# Shaping a nanobody against an Arthrobacter cysteine peptidase inhibitor

A proline in a β-strand, met by side chains from both CDR1 and CDR3 of a nanobody, marked this site on the inhibitor of cysteine peptidase from Arthrobacter. All structures and binding effects described here were computed, and none was checked by experiment.

Target sequence: MPVHVITVKSGELFIIELPANPSTGYQWSVVDVPHALELVEEHFTPAITGTTAAGVPAAVGSGGIHTFNFMANGTGEVEIQFDLKRVWESEAIERRKFTVLVS

Starting nanobody: QVQLQESGGGLVQAGGSLRLSCAVSGSTSNILFMDWYRQAPGKQRELVASLFSSGHTDYADSVKGRFTITRDNAKNTVYLQMNSLKPEDTAVYYCHALRFRISFSSGAYDYWGQGTQVTVSS

Numbering runs sequentially along each chain, without an antibody scheme. The proline, P19, lay against the nanobody's L32, F33 and L98. CDR3 ran along the target strand carrying F14 to E17, while CDR2 met the target's I93, E94 and R96. Each trial was compared with the baseline, the best design up to that point.

## The CDR3 strand pairing and the proline patch

Trial 1 combined S29R in CDR1 with R101Y and S103N in CDR3, and ranked lower than the starting design. S29 had only grazed the target, but R101 had formed a salt bridge with target E17, and S103 had hydrogen-bonded to the backbone of target I15. The variant could not be placed reliably, and no single mutation could be blamed.

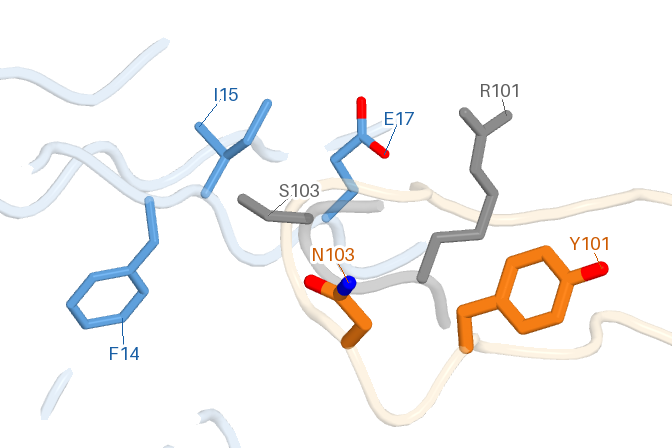
R101Y and S103N overlaid on the earlier pose near F14, I15 and E17, with old side chains gray, new ones orange and target residues blue. Only one of the repeated predictions is pictured each time, with dashes for its possible hydrogen bonds; a bond that most other predictions lack is treated as absent in the text.

In trial 2, S103R alone decreased predicted affinity. Serine had rested on target F14 while pairing its backbone with that of I15. Arginine gave no dependable pose, perhaps because a long side chain fitted poorly where the chains ran so close.

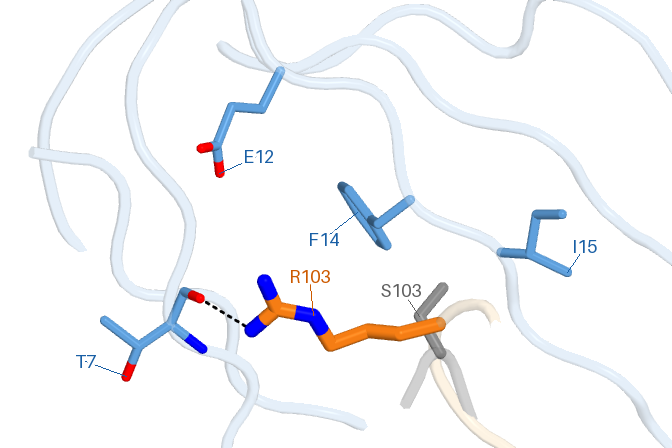
S103R beside target T7, E12, F14 and I15.

R101G, in trial 3, was predicted to be harmful. Arginine had engaged target E17 through packing, a salt bridge and a backbone hydrogen bond. The new arrangement was uncertain, but glycine could at most have kept the backbone bond, and its flexibility may have loosened the strand.

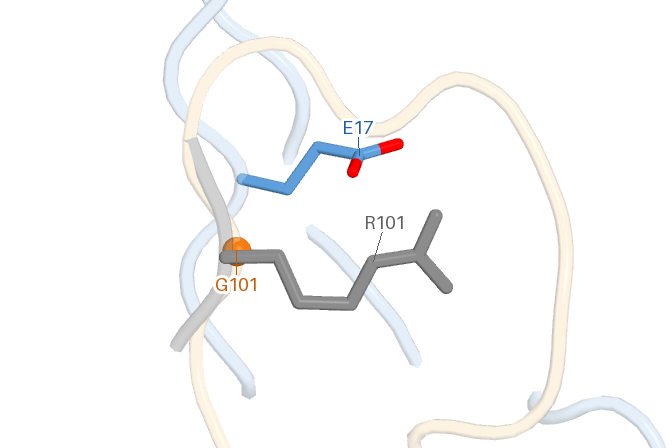
R101G opposite target E17.

Trial 4 made L32F in CDR1, and the modelled interface deteriorated. Leucine had nestled against the target's P19 and W28. No trustworthy pose emerged for phenylalanine, whose rigid ring, though also hydrophobic, may have been too bulky.

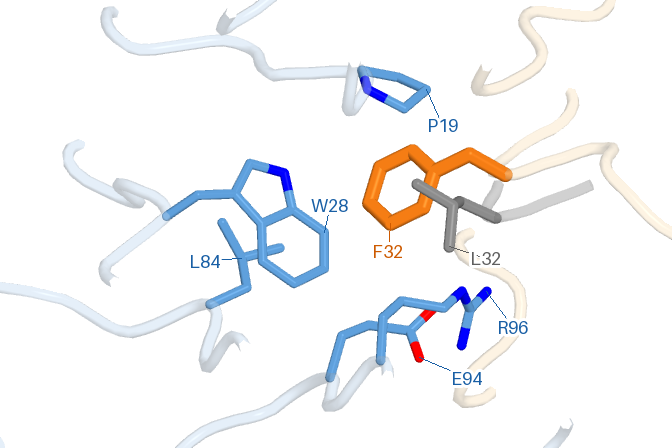
L32F among target P19, W28, L84, E94 and R96.

The CDR3 mutations I102P, S103T and D110E together ranked lower in trial 5. I102 had touched the target's I6 and F98, S103 had bonded to I15, and D110 had lacked a steady partner. Proline restricts the backbone and might have distorted the strand pairing, but the variant's geometry was unresolved and the mutations were not separated.

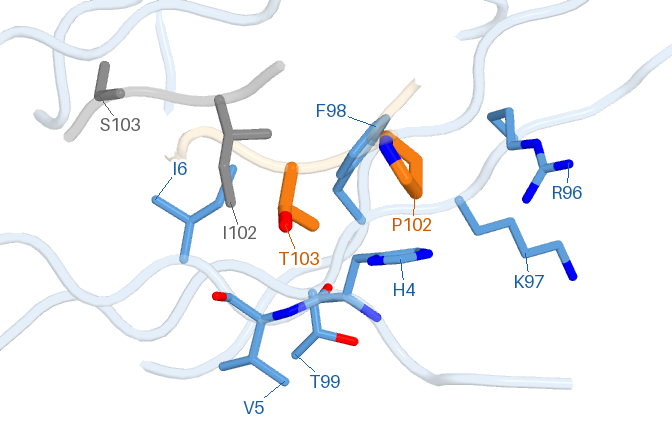
I102P and S103T overlaid on the earlier pose near target H4, I6, R96 and F98.

Trial 6 introduced Y109R in CDR3, and predicted affinity decreased. Tyrosine had hydrogen-bonded to target E17 and leaned on both E17 and I65. Arginine might seem a natural partner for glutamate, yet no convincing complex resulted, suggesting that opposite charge alone was insufficient.

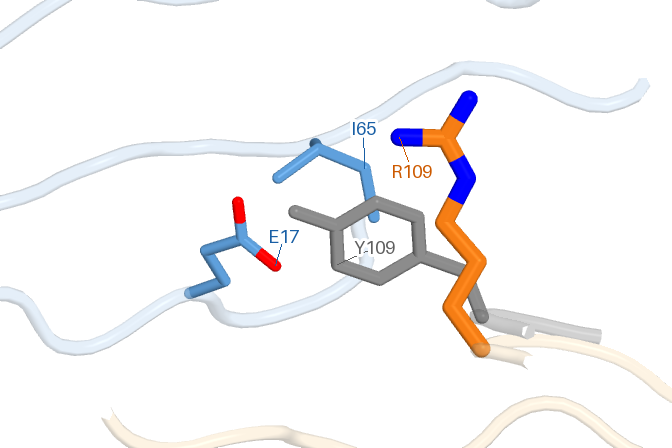
Y109R near target E17 and I65.

With I102R in trial 7, the modelled interface deteriorated. Isoleucine had covered the target's hydrophobic I6 and F98. Arginine's placement remained unclear, but burying a charge against those residues would probably have been costly.

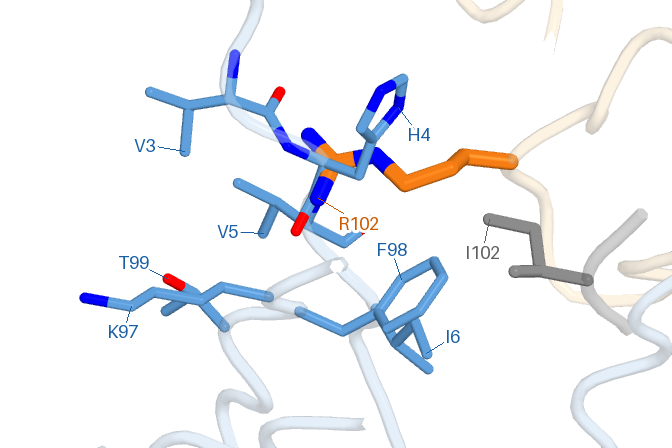
I102R overlaid on the earlier pose near target H4, I6 and F98.

Trial 8 brought together F33S in CDR1, H56Y in CDR2 and S103Y, a set predicted to be harmful. F33 had contacted target P19 and L84, while H56 had hydrogen-bonded to Y26 and touched I93. Without a reliable pose, lost packing at 33 and crowding at 56 or 103 were all plausible causes.

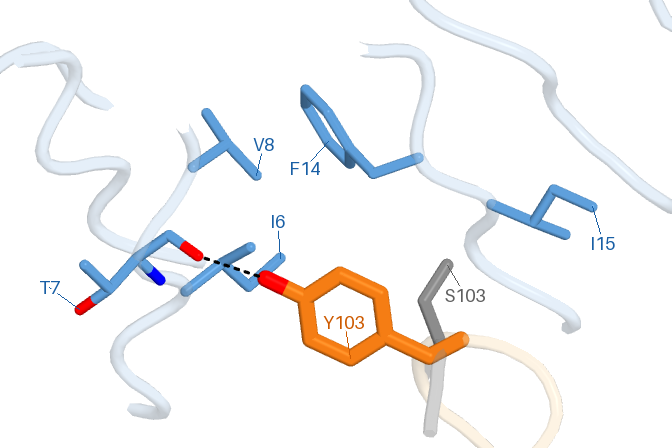
S103Y beside target I6, T7, V8, F14 and I15.

## The CDR2 contact and the base of CDR3

In trial 9, F52L in CDR2 increased predicted affinity. Phenylalanine had lain against target L84 and I93, whereas leucine met I93 and E94. The smaller side chain may have settled more comfortably along that strand, although the exchange of contacts did not by itself explain the gain. F52L was carried forward in the new baseline.

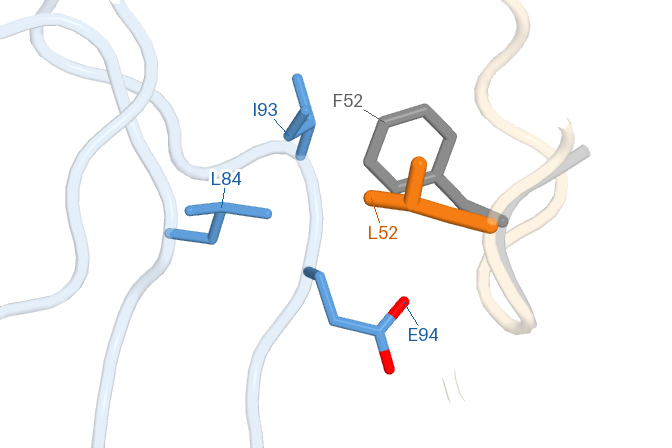
F52L against target L84, I93 and E94.

Trial 10 added H56N, L98I and S103R, and ranked far lower. In the baseline, H56 had touched target I93, L98 at the base of CDR3 had touched P19, and S103 had bonded to I15. The new contacts could not be established. S103R had already fared poorly alone, but the other mutations may have contributed.

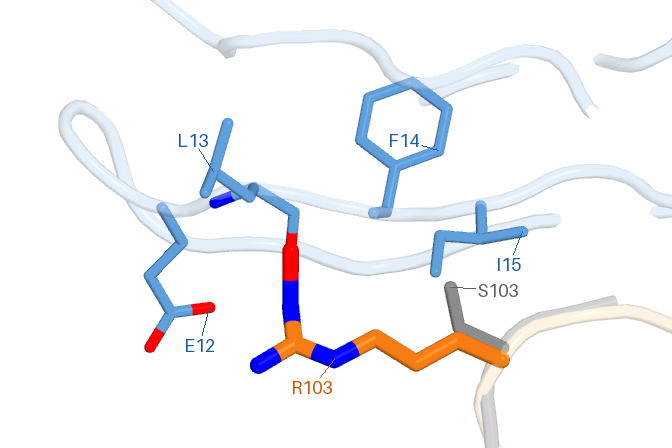
S103R near target E12, L13, F14 and I15.

L98R by itself, in trial 11, sharply decreased predicted affinity. Leucine had made a nonpolar contact with target P19. Arginine brought extra length and charge, but this variant yielded no credible pose, so contacts could not explain the loss.

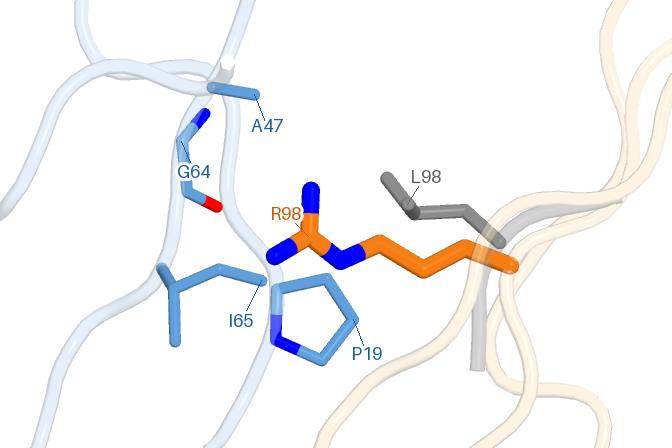
L98R overlaid on the earlier pose near target P19, A47, G64 and I65.

## Around P19 and its neighbouring strands

Trial 12 combined L32I, S53E and Y109N, and the modelled interface improved. I32 kept leucine's contacts with target P19, W28 and R96 but dropped the baseline's contact with E94. In CDR2, E53 only brushed target E94 and R96, to which serine had hydrogen-bonded. N109 preserved the hydrogen bond to target E17 and the packing on I65 with a smaller side chain.

Elsewhere, the nanobody's L52 gained contact with target L84, and its S29 lost contact with target P2. A subtle repacking may have outweighed the lost hydrogen bonds, but no mutation could be credited individually. All three entered the baseline.

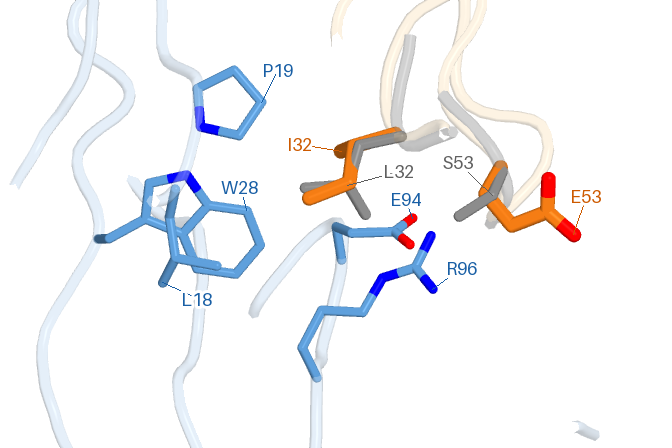
L32I and S53E among target L18, P19, W28, E94 and R96.

I31T, I32L and I102L, in trial 13, were predicted to be very harmful. I31 in CDR1 had hydrogen-bonded through its backbone to target R96, I32 had sat against P19, W28 and R96, and I102 against I6 and F98. The variant had no well-defined pose. Side-chain shape may have mattered, since leucine branches differently from isoleucine, but so may threonine's polarity.

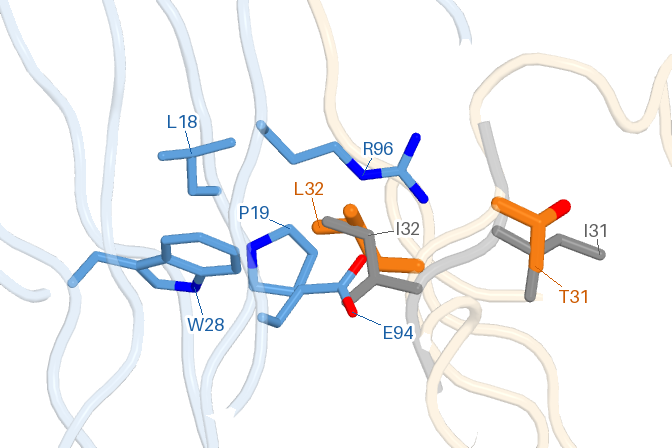
I32L and I31T near target P19, W28, E94 and R96.

Trial 14 made I32L, H56N and R99D, and the modelled interface deteriorated greatly. Besides I32 on the proline patch, this altered H56, which had touched target I93, and reversed the charge of R99 in CDR3, which had scarcely reached P19. With no secure placement, the cause stayed open.

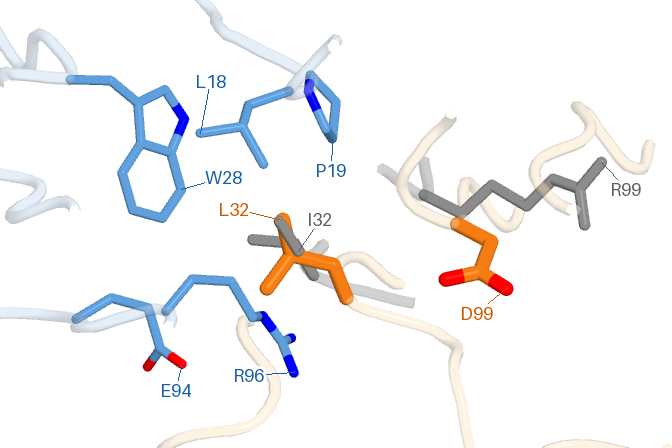
I32L and R99D near target L18, P19, W28 and R96.

In trial 15, L98Y, R101H and S103E decreased predicted affinity steeply. The replaced residues had contacted target P19, E17 and the F14–I15 segment, respectively. Although the new geometry was unknown, histidine would probably have weakened the salt bridge, and glutamate would have placed a larger, charged group beside the paired backbones.

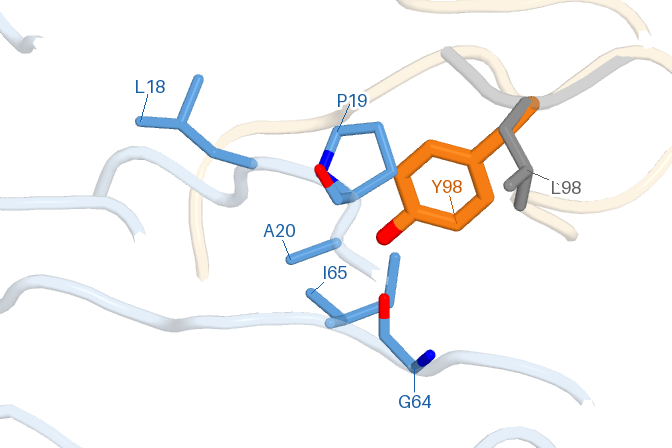
L98Y overlaid on the earlier pose near target L18, P19, A20, G64 and I65.

Trial 16 joined I32L and R99D with N109Y, and ranked far lower. It replaced I32 on the proline patch and N109 beside target E17 and I65 with their starting residues, and left no reliable pose. Every combination containing I32L had fared badly, which hinted at a preference for isoleucine without isolating it.

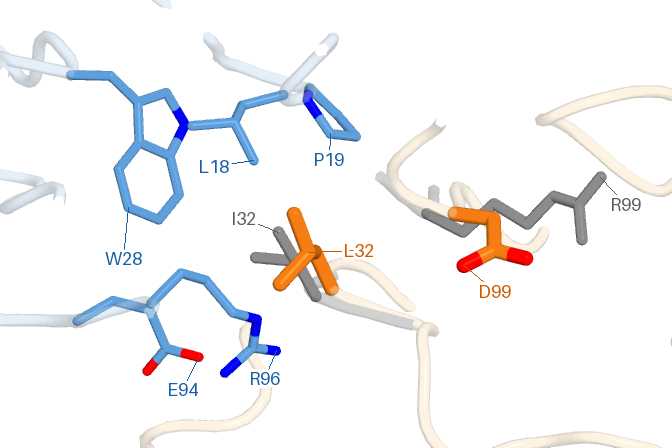
I32L and R99D beside target P19, W28, E94 and R96.

S103F, in trial 17, was predicted to be strongly harmful. Phenylalanine might have stacked on target F14, but no stable placement was found. Its bulk and lack of a hydroxyl probably suited the close approach to target I15 less well than serine did.

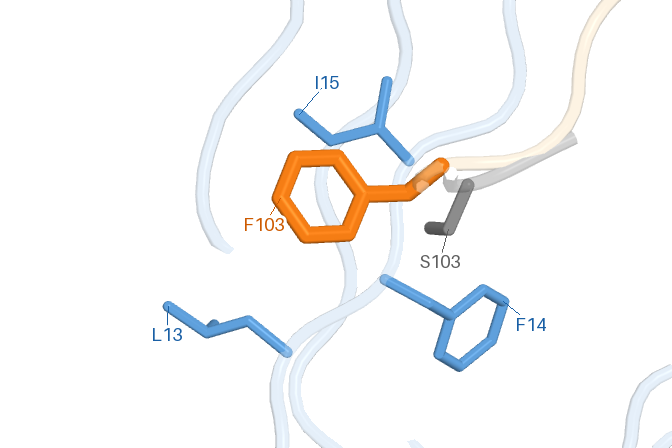
S103F beside target L13, F14 and I15.

Trial 18 applied L98R to the current baseline, and predicted affinity increased greatly. Arginine retained the packing against target P19 and added a hydrogen bond to N21, as suits a side chain with a nonpolar stem and a polar tip. The same mutation had ranked far lower in trial 11, before L32I, S53E and Y109N were present. Some or all of those changes may have positioned the loops to accommodate it. L98R was kept.

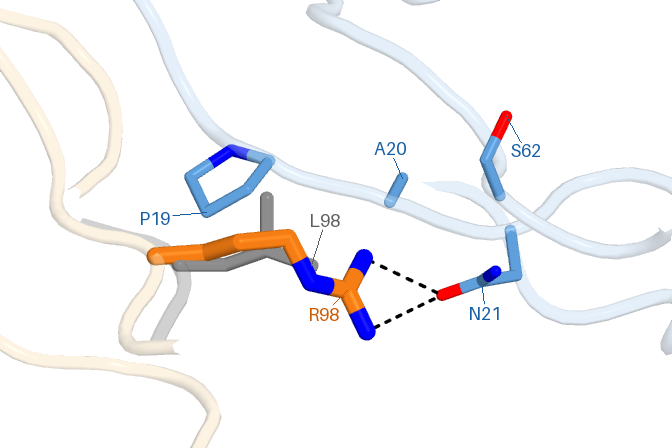
L98R among target P19, A20, N21 and S62.

## The whole interface

The best design came from trial 18. It carried L32I, F52L, S53E, L98R and Y109N, ranked far higher than the start, and had a confidently modelled interface.

Final nanobody: QVQLQESGGGLVQAGGSLRLSCAVSGSTSNIIFMDWYRQAPGKQRELVASLLESGHTDYADSVKGRFTITRDNAKNTVYLQMNSLKPEDTAVYYCHARRFRISFSSGANDYWGQGTQVTVSS

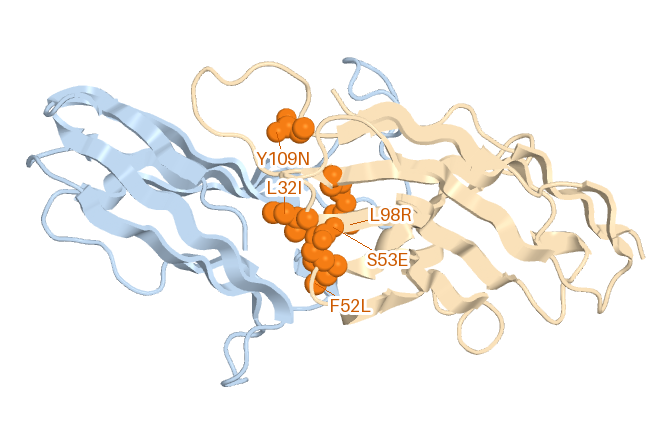
The final complex, with the target pale blue, the nanobody pale orange and side chains that differ from the start as orange spheres.

The predictions favored a CDR3 paired with the target's I15–E17 strand, with arginine at 101 for E17, hydrophobic isoleucine at 102 for I6 and F98, and small, polar serine at 103. Around target P19, they favored an aliphatic residue at 32 and, in a suitable background, arginine at 98 reaching N21. Leucine was preferred to phenylalanine at 52, and neutral hydrogen-bonding side chains served at 109. The nanobody's F33, S54, H56 and F100 also made contact, as did framework residues along the target's A58–S62 loop, though none was mutated alone.

The predictions argued against enlarging 103, removing the side chain at 101, placing an aromatic ring at 32, or putting arginine at 102 or 109. They also cautioned against dismissing a mutation after seeing it in only one background.